Changing a Nanobody Against a DUF3108 Domain-Containing Protein, Variant by Variant

The target is a DUF3108 domain-containing protein from Hymenobacter, and the sequence shown may be only one domain of it.

Target sequence: MNRFLTFALPRPALLLGGALLALTSCSTTSRISMQVPAQLSAAAPLPVTGKQGFRHSYQFGEFATAQVKQGWFSTAAWSWGNAAGGWLPAPVWFDQTRARQKSSFTMQPVGGTAWEAQCAFFAHSDDLRLSPTPNSNVGVTLFSEELYSSIIKAPNQPTWQLILESKNQLGDRPQFARGTLSNGDSVLQVRPIAQLLRRDGRPMTLPFGVPVGYEFARPDGSVVAAVELMGRGRVWVAPTLTPAVKGPVAAALTAMLIHQQRM

Starting nanobody sequence: QVQLVESGGGLVQAGGSLRLSCAASGIISRIYLMGWYRQAPGKERELVAGINTVTGIRYYADSVKGRFTISRDNAKNTVYLQMNSLKPEDTAVYYCAALDRYTLNFDYWGQGTQVTVSS

Backbone model:
């Protein structure tokens, strides 16, 4: 049961210091972390804990999940050729892909309101592919979209919805999913964090700027929560959040962890 | 828990083309991104191209933009690297690699395939 325990081993260019120093350098190079939004830097991070594997659970701070259910991550792909010939120099193929997954859970603070979440993931792309020779491919994505939604409910509370989406078209600079957590009256912007810090404090990013976490911000720009999605994860929550907002925020952070950690 | 098998390398003259293939098996849902690294003799391994196998978003190193195209056949869990207008400096061992969604690290690697471009 080690699907979540992957260590970043040091690069082959281990430092040439003494063998002991080289070994200690190896252990420190495995410590890469998300850059925490400055507005949350004084808050202590809440490590994510809980059972892993088939009956996984999530706990951080006062919050814990119950009845985590994660459906199958299903993909479907279809390819067909437009081999009408004659008008094109080579066969043209249309490739379509779709992915879906559903999940649900209950998130509850100790002694507080239980929040139920129903989550759905959908992704779709249309690609155009040209095969000028049998051993060649030239392809482009004409359109792609990714949607993650979580409906978050509790008795006598407004319903909250987390929505994360991206849409990319031919010619666009690729963008990663982002969106909102809202209940119709209140809204938080949910924005990707790509910046990492090395052990020595220098910034870095993953290849292509892949997000390592997300922040939740009010319309005025103040950041009130964040999640690090690397490994088991860590969570930050501003102490100024009321219980009525903190509950849905905790549920949304959990929904994002579940989505990231497909099992 | 993910296995990657690449093929398609070989010897080609400058200006020529090759297609590399990488088939993935195992727990496909763990894969966030598939891509290609290369390592020339005496040089560090560099990321060449990547594709999100769900959304189709493609990424290229500047040194190969316009010449290399990454594509996918998700019915076969296979990613292709079409390399056109090859130059001698493209000579390297090419590795298929996959980014794990949980660790956000390239944890899965193929065995490597040699590409040699003669002048």
């Amino acid at each position: 049961m080690n699907r979540f325990l992957t260590f970043a081993l040091p690069r082959p260019a281990l430092l040439l210091g003494g063998a002991l120093l080289a070994l200690t350098s190896c252990s420190t190079t495995s410590r890469i972390s998300m850059q925490v939004p400055a507005q949350l830097s004084a808050a202590a991070p809440l490590p994510v804990t809980g059972k892993q594997g088939f009956r996984h659970s999530y706990q951080f701070g006062e919050f814990a999940t119950a009845q985590v259910k994660q459906g199958w991550f299903s993909t479907a792909a279809w390819s067909w050729g437009n081999a009408a010939g004659g008008w094109l120099p080579a066969p043209v193929w249309f490739d379509q892909t779709r992915a879906r997954q559903k999940s649900s859970f209950t998130m509850q603070p100790v002694g507080g309101t239980a929040w139920e979440a129903q989550c759905a993931f959908f992704a779709h792309s249309d690609d155009l592919r040209l095969s000028p020779t049998p051993n060649s491919n030239v392809g482009v994505t004409l359109f792609s979209e990714e949607l993650y939604s979580s409906i978050i409910k509790a008795p006598n509370q407004p319903t909250w919805q987390l929505i994360l989406e991206s849409k990319n078209q031919l010619g666009d600079r690729p963008q990663f999913a982002r969106g909102t957590l809202s209940n119709g009256d209140s809204v938080l912007q949910v924005r990707p964090i790509a910046q990492l810090l090395r052990r020595d404090g220098r910034p870095m990013t993953l290849p292509f700027g892949v997000p390592v976490g997300y922040e939740f911000a009010r319309p005025d720009g103040s950041v009130v929560a964040a999640v690090e999605l690397m490994g088991r994860g860590r969570v930050w929550v501003a102490p100024t959040l009321t219980p009525a907002v903190k509950g849905p925020v905790a549920a949304a952070l959990t929904a994002m962890l579940i989505h990231q950690q497909r099992m | 828990q993910v296995q990657l098998v690449e093929s398609g390398g070989g010897l080609v003259q400058a200006g020529g083309s090759l297609r590399l293939s990488c088939a993935a098996s195992g727990i496909i849902s763990r894969i966030y991104l598939m891509g290609w690294y290369r390592q020339a003799p005496g040089k560090e391994r560099e990321l060449v191209a990547g594709i999100n196998t769900v959304t189709g978003i493609r990424y290229y190193a500047d040194s190969v933009k316009g010449r290399f195209t990454i594509s996918r056949d998700n019915a076969k869990n296979t990613v292709y690297l079409q390399m056109n207008s090859l130059k001698p400096e493209d000579t390297a061992v090419y590795y298929c690699a996959a980014l794990d969604r949980y660790t956000l690290n390239f944890d899965y690697w193929g065995q490597g395939t040699q590409v040699t471009v003669s002048s």

The structures and binding effects described here are all computed, not measured, and only experiments could confirm them. Numbering runs sequentially along each chain, not by an antibody scheme.

The site on the target combines strands and loops. One part is greasy: Pro207, Phe208, Val210, Val212 and Met230. Another is more polar, with Thr141, Ser144, Glu146 and Asn168, and the acidic Asp127 lies near it. In the starting model, the binder's CDR2 covers the polar part, while CDR3 reaches the greasy loops and the target's Gln260 to Arg262. Each variant below is compared with the incumbent, the best design so far, and replaces it only if predicted to bind better.

Variant 1. L33I + L104F, in CDR1 and CDR3. The predicted consequence is preserved binding, so the starting design remains the incumbent. Leu33 packs on the target's Phe208, whereas Ile33 makes only light contact with Phe208 and Val210. Leu104 packs on the target's Val212 and Met230; Phe104 keeps both and adds Leu206, Leu229 and Gln260. The larger ring's extra contact may be offset by the looser fit at 33, but the pair cannot show this.

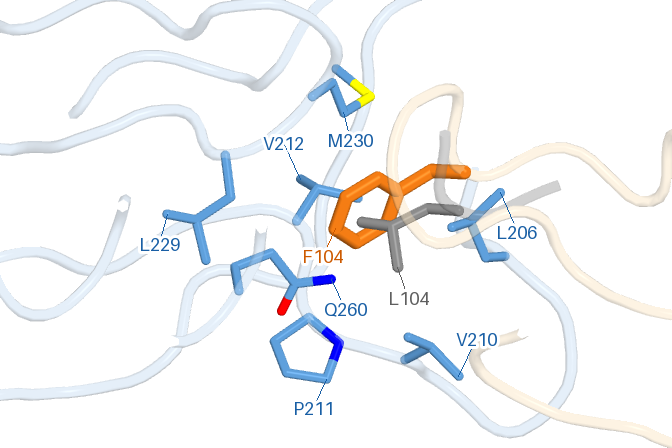
Close-up of L104F, with the old side chain in gray, the new one in orange and target residues including Leu206, Val212, Leu229 and Met230 in blue. Throughout, dashed lines are the polar contacts of just the one model drawn; the discussion ignores those that don't recur across predictions.

Variant 2. T55H + G56Y, neighbours in CDR2. Under this variant, interaction with the target is predicted to be essentially unaffected, and the incumbent stays. Thr55 offers a backbone hydrogen bond to the target's Ser144 and packs on Glu146; His55 hydrogen-bonds to Glu146 and packs on it and His259. The backbone of residue 56 switches its hydrogen bond from the target's Thr141 to Glu146. The whole pose differs, so one set of polar contacts seems to replace another at little net cost.

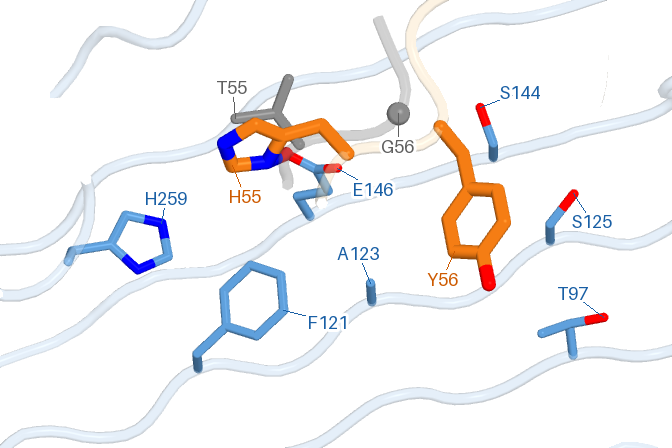
Close-up of T55H and G56Y near the target's Ser144, Glu146 and His259, with the old binder laid onto the new pose.

Variant 3. L33F + Y59I, in CDR1 and CDR2. Following these mutations, the binder is predicted to bind the target far more weakly, and the incumbent is kept. Leu33 packs on the target's Phe208, and Tyr59 packs on Phe176 and Phe208. The model finds no reliable placement for the variant, so its new contacts cannot be read. Losing the aromatic ring at 59, which faces two target phenylalanines, is a plausible cause, though L33F may share the blame.

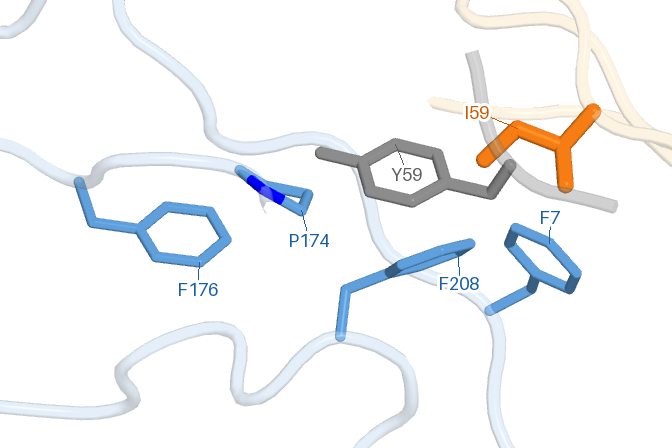
Close-up of Y59I beside the target's Pro174, Phe176 and Phe208.

Variant 4. I57V + L99F, in CDR2 and CDR3. Together they are predicted to weaken binding severely, and the incumbent stands. Ile57 packs on the target's Asn168 and Pro174, and Leu99 packs on Val210. Again the model does not settle on a dependable pose. Both mutations keep a greasy side chain and alter only its size and shape, so the contacts do not explain so large a drop.

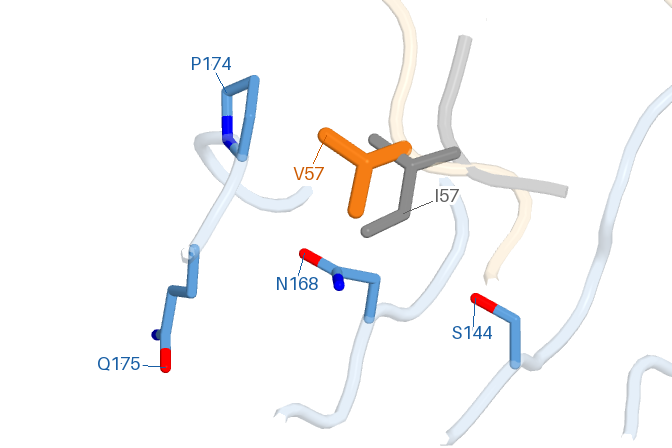
Close-up of I57V near the target's Ser144, Asn168 and Pro174.

Variant 5. R101W + Y102M, adjacent in CDR3. The binding of this variant is predicted to be far weaker than that of the incumbent, which is retained. Arg101 forms a backbone hydrogen bond to the target's Gln260 and packs on Arg262, despite the like charge. Tyr102 packs on Gly231, Arg232 and Gln261, pairs backbone to backbone with Gly231, and hydrogen-bonds through its side chain to the backbone of Arg232. Methionine cannot make that side-chain hydrogen bond, which may contribute, but the variant's placement is uncertain and the two effects are not separated.

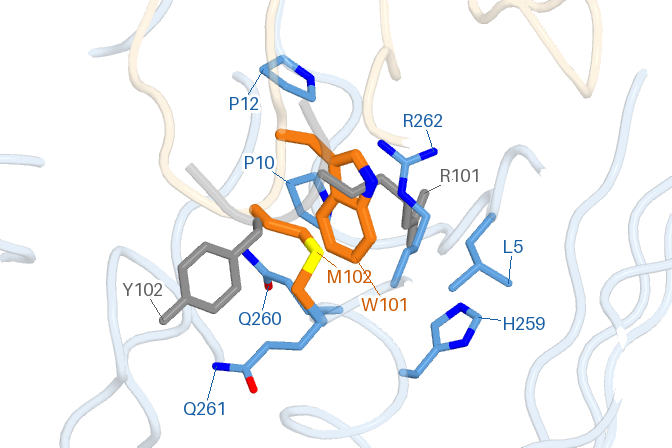
Close-up of R101W and Y102M around the target's Gln260, Gln261 and Arg262.

Variant 6. G56Y + T103Y, in CDR2 and CDR3. This variant is predicted to bind the target much less avidly than the incumbent, which does not change. Gly56 gives a backbone hydrogen bond to the target's Thr141, and Thr103 only grazes Met230 and Gly231. No trustworthy pose emerges. Tyr56 was tolerated beside His55 in variant 2, so the bulky Tyr103 is one suspect; another is Tyr56 without that histidine.

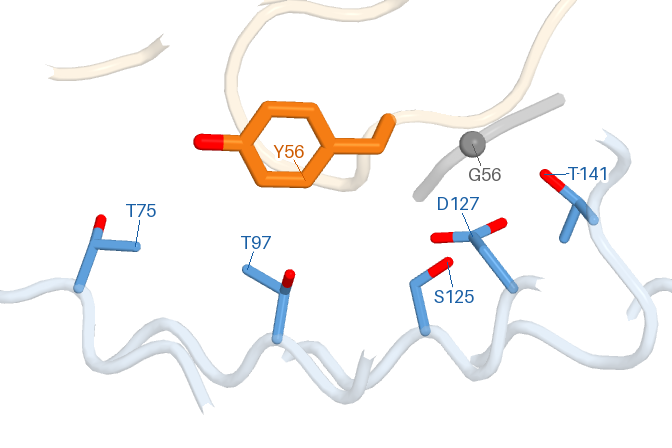
Close-up of G56Y near the target's Thr97, Asp127 and Thr141.

Variant 7. R30T + R101W, in CDR1 and CDR3. The predicted consequence is greatly weakened binding, and the incumbent holds. Arg30 has no lasting contact with the target, while Arg101 has the contacts with Gln260 and Arg262 described above. The variant's pose is unreliable. R101W has now appeared in two sharply weakened variants with different partners, which points towards it without proving it.

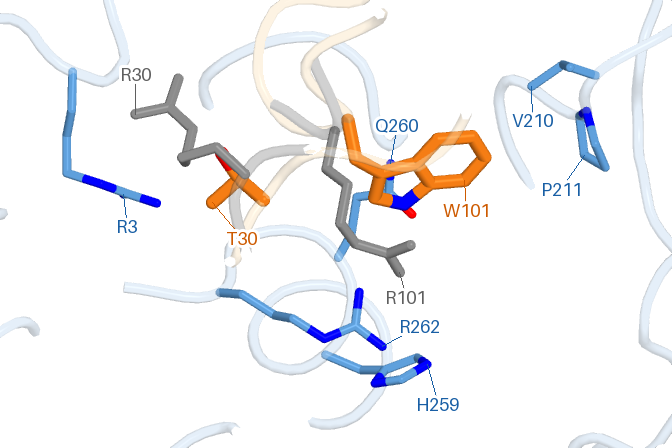
Close-up of R30T and R101W near the target's Val210, Gln260 and Arg262, with the variant laid onto the earlier design's pose.

Variant 8. I57T + R58T, neighbours in CDR2. Under this variant, interaction with the target is predicted to be favoured, and it becomes the new incumbent. Thr57 gives up Ile57's packing on the target's Pro174 but keeps Asn168 and gains a hydrogen bond to Ser144. Arg58 loses its salt bridge with the target's Asp127, its hydrogen bond to Thr141 and its packing on Val140; Thr58 only brushes Thr141 and Pro174. Arg72, in the framework, also loses its salt bridge with Asp127. Elsewhere, Thr55 gains packing on the target's Ala123, Thr69 on Val140 and Gln82 on Val138. A small polar side chain at 57 plausibly suits Ser144, but the contacts do not explain why losing two charge pairs costs so little.

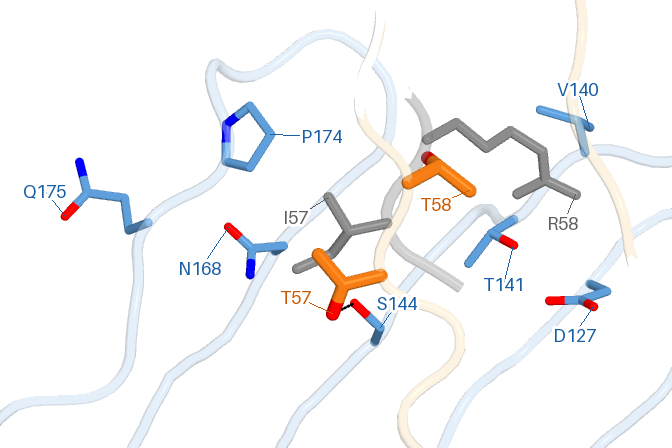
Close-up of I57T and R58T near the target's Asp127, Thr141, Ser144 and Asn168.

Variant 9. T53V + L104F, in CDR2 and CDR3. Following these mutations, the binder is predicted to bind the target more strongly, and both are carried forward in a new incumbent. Residue 53 has no steady contact with the target before or after. Leu104 packs on the target's Val212 and Met230, and Phe104 adds Leu206, Leu229 and Gln260. The larger aromatic surface in a greasy pocket is the likelier source of the gain, although T53V is not tested alone.

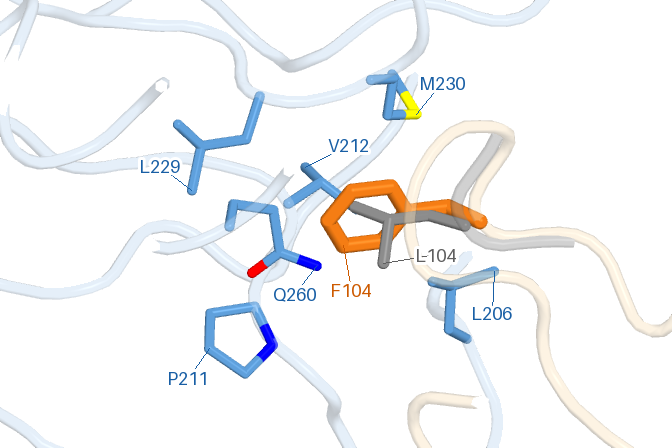
Close-up of L104F among the target's Leu206, Val212, Leu229 and Met230.

Variant 10. T57I + F104L, returning both positions to their starting residues. This pair is predicted to weaken binding greatly, and the incumbent remains. Ile57 regains the target's Pro174 but loses the hydrogen bond to Ser144. Leu104 keeps Leu206, Val212 and Met230 but loses Leu229 and Gln260. The pose shifts: Val54 no longer packs on the target's Phe73 and Phe121, while Leu33 regains Phe208. Lost polar contact at 57 and lost greasy contact at 104 both fit the result, in unknown shares.

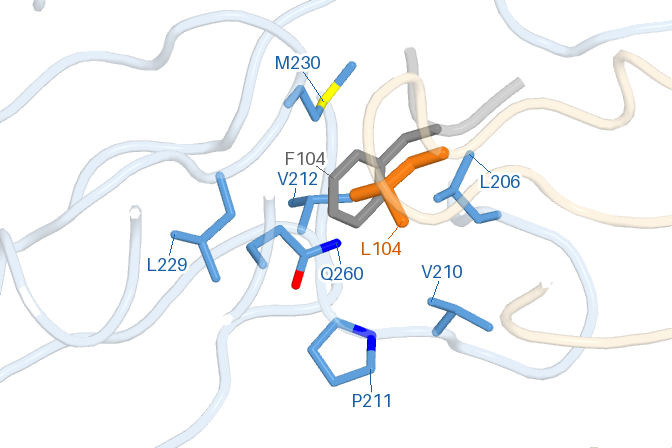
Close-up of F104L among the target's Leu206, Val212, Leu229 and Gln260.

Variant 11. T57H + F106W, in CDR2 and CDR3. The binding of this variant is predicted to be weaker than that of the incumbent, which is kept. His57 packs on the target's Asn168 and Pro174 but lacks threonine's hydrogen bond to Ser144. Phe106 packs on Pro207, whereas Trp106 makes only slight contact there. The pose also shifts, moving Arg101 off the target's Met263 and close to the like-charged Arg262. Any of these changes could contribute.

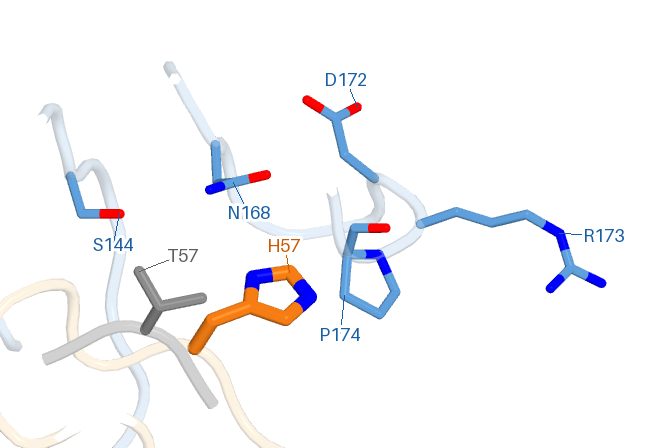
Close-up of T57H near the target's Ser144, Asn168 and Pro174.

Variant 12. Y32W + Y59F, in CDR1 and CDR2. This variant is predicted to bind the target about as well as the incumbent, which stays in place. Trp32 packs on the target's Val210, as Tyr32 does. Phe59 keeps all of Tyr59's packing on Pro174, Phe176 and Phe208. The aromatic ring at 59, rather than its hydroxyl, therefore seems to matter most.

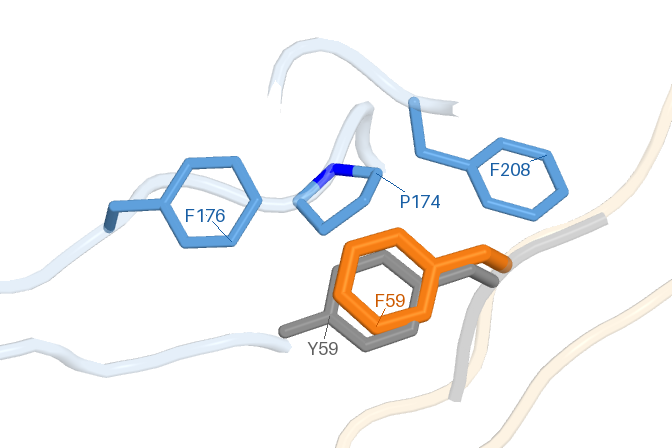
Close-up of Y59F beside the target's Pro174, Phe176 and Phe208.

Variant 13. L33I + L99V, in CDR1 and CDR3. The predicted consequence is weakened binding, so the incumbent is unchanged. Leu33 and Leu99 each touch the target's Val210 only lightly. Ile33 does the same, but Val99 has no steady contact. The smaller valine may leave this greasy spot less well covered, though so slight a change in contact explains the result only in part.

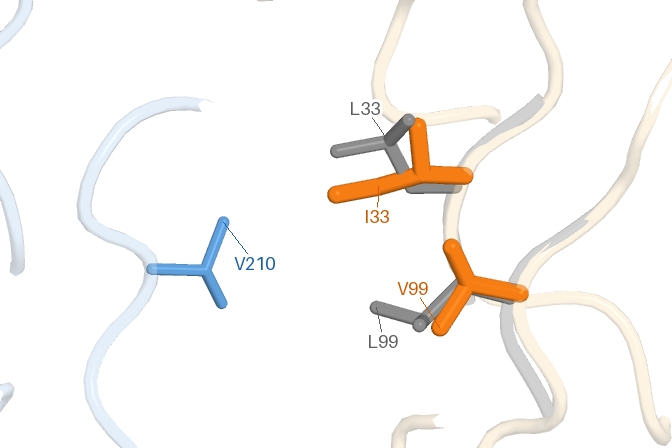
Close-up of L33I and L99V near the target's Val210.

Variant 14. V54T + Y102F, in CDR2 and CDR3. Under this variant, interaction with the target is predicted to be unaffected, and the incumbent is retained. Thr54 keeps Val54's packing on the target's Phe73 and Phe121, and trades Met263 for a hydrogen bond to Arg262. Phe102 loses the side-chain hydrogen bonds to Gln52 and to the backbone of Arg232, but keeps its packing and its backbone pairing with Gly231. The polar gain at 54 may offset the loss at 102.

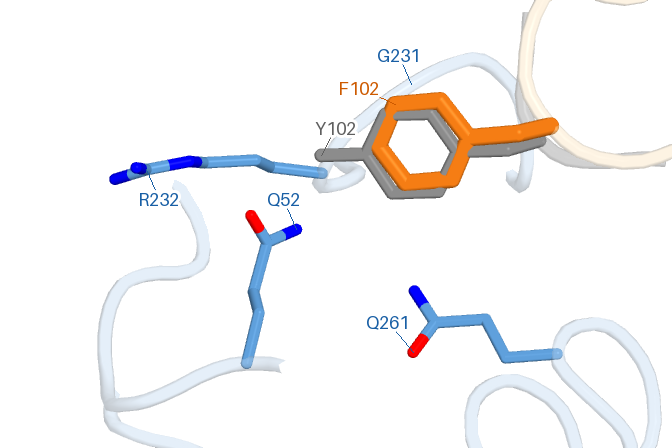
Close-up of Y102F near the target's Gln52, Gly231, Arg232 and Gln261.

The best design overall is therefore variant 9, which carries I57T, R58T, T53V and L104F and is predicted to bind far better than the starting nanobody.

Final nanobody sequence: QVQLVESGGGLVQAGGSLRLSCAASGIISRIYLMGWYRQAPGKERELVAGINVVTGTTYYADSVKGRFTISRDNAKNTVYLQMNSLKPEDTAVYYCAALDRYTFNFDYWGQGTQVTVSS

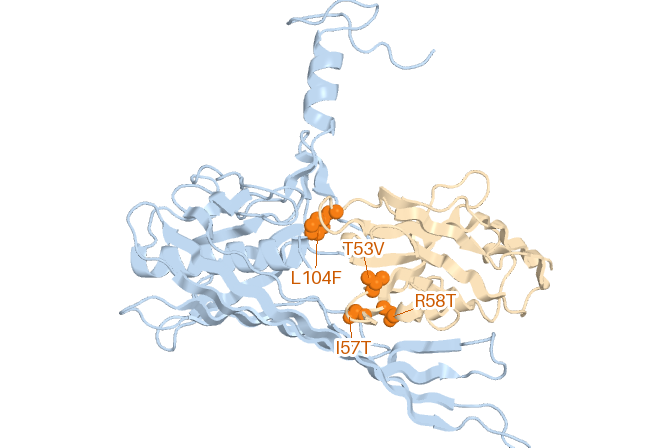
The whole final complex, with the target in pale blue, the binder in pale orange and the side chains that differ from the start as orange spheres.

What this target wants from a binder, as far as the predictions go, is a greasy, aromatic CDR3 beside a compact, partly polar CDR2. At 104, they favor phenylalanine, which fills the pocket formed by the target's Leu206, Val212, Leu229 and Met230; its benefit appears on the later background, not in variant 1. At 57, they favor threonine, small and able to hydrogen-bond to Ser144. Isoleucine, valine and histidine there all occur in weaker designs, always alongside another mutation. At 58, the arginine appears dispensable, despite its salt bridge.

Position 59 calls for an aromatic ring against the target's Phe176 and Phe208: phenylalanine serves as well as tyrosine, while isoleucine appears in a much weaker variant. Position 102 also seems to need a ring, since phenylalanine is tolerated and methionine is not, though methionine was tried only beside R101W. Arginine is the safer choice at 101, and tryptophan there is best avoided. Leucine is the safer choice at 99, and phenylalanine at 106, where it packs on Pro207; the evidence for both comes from paired mutations. Position 54 accepts valine or threonine, and position 32 accepts tyrosine or tryptophan.

More generally, the predictions favor matching greasy side chains to greasy pockets and small polar ones to the Ser144 region. They also advise caution with added bulk: tyrosine at 56 is tolerated in one setting but not in another.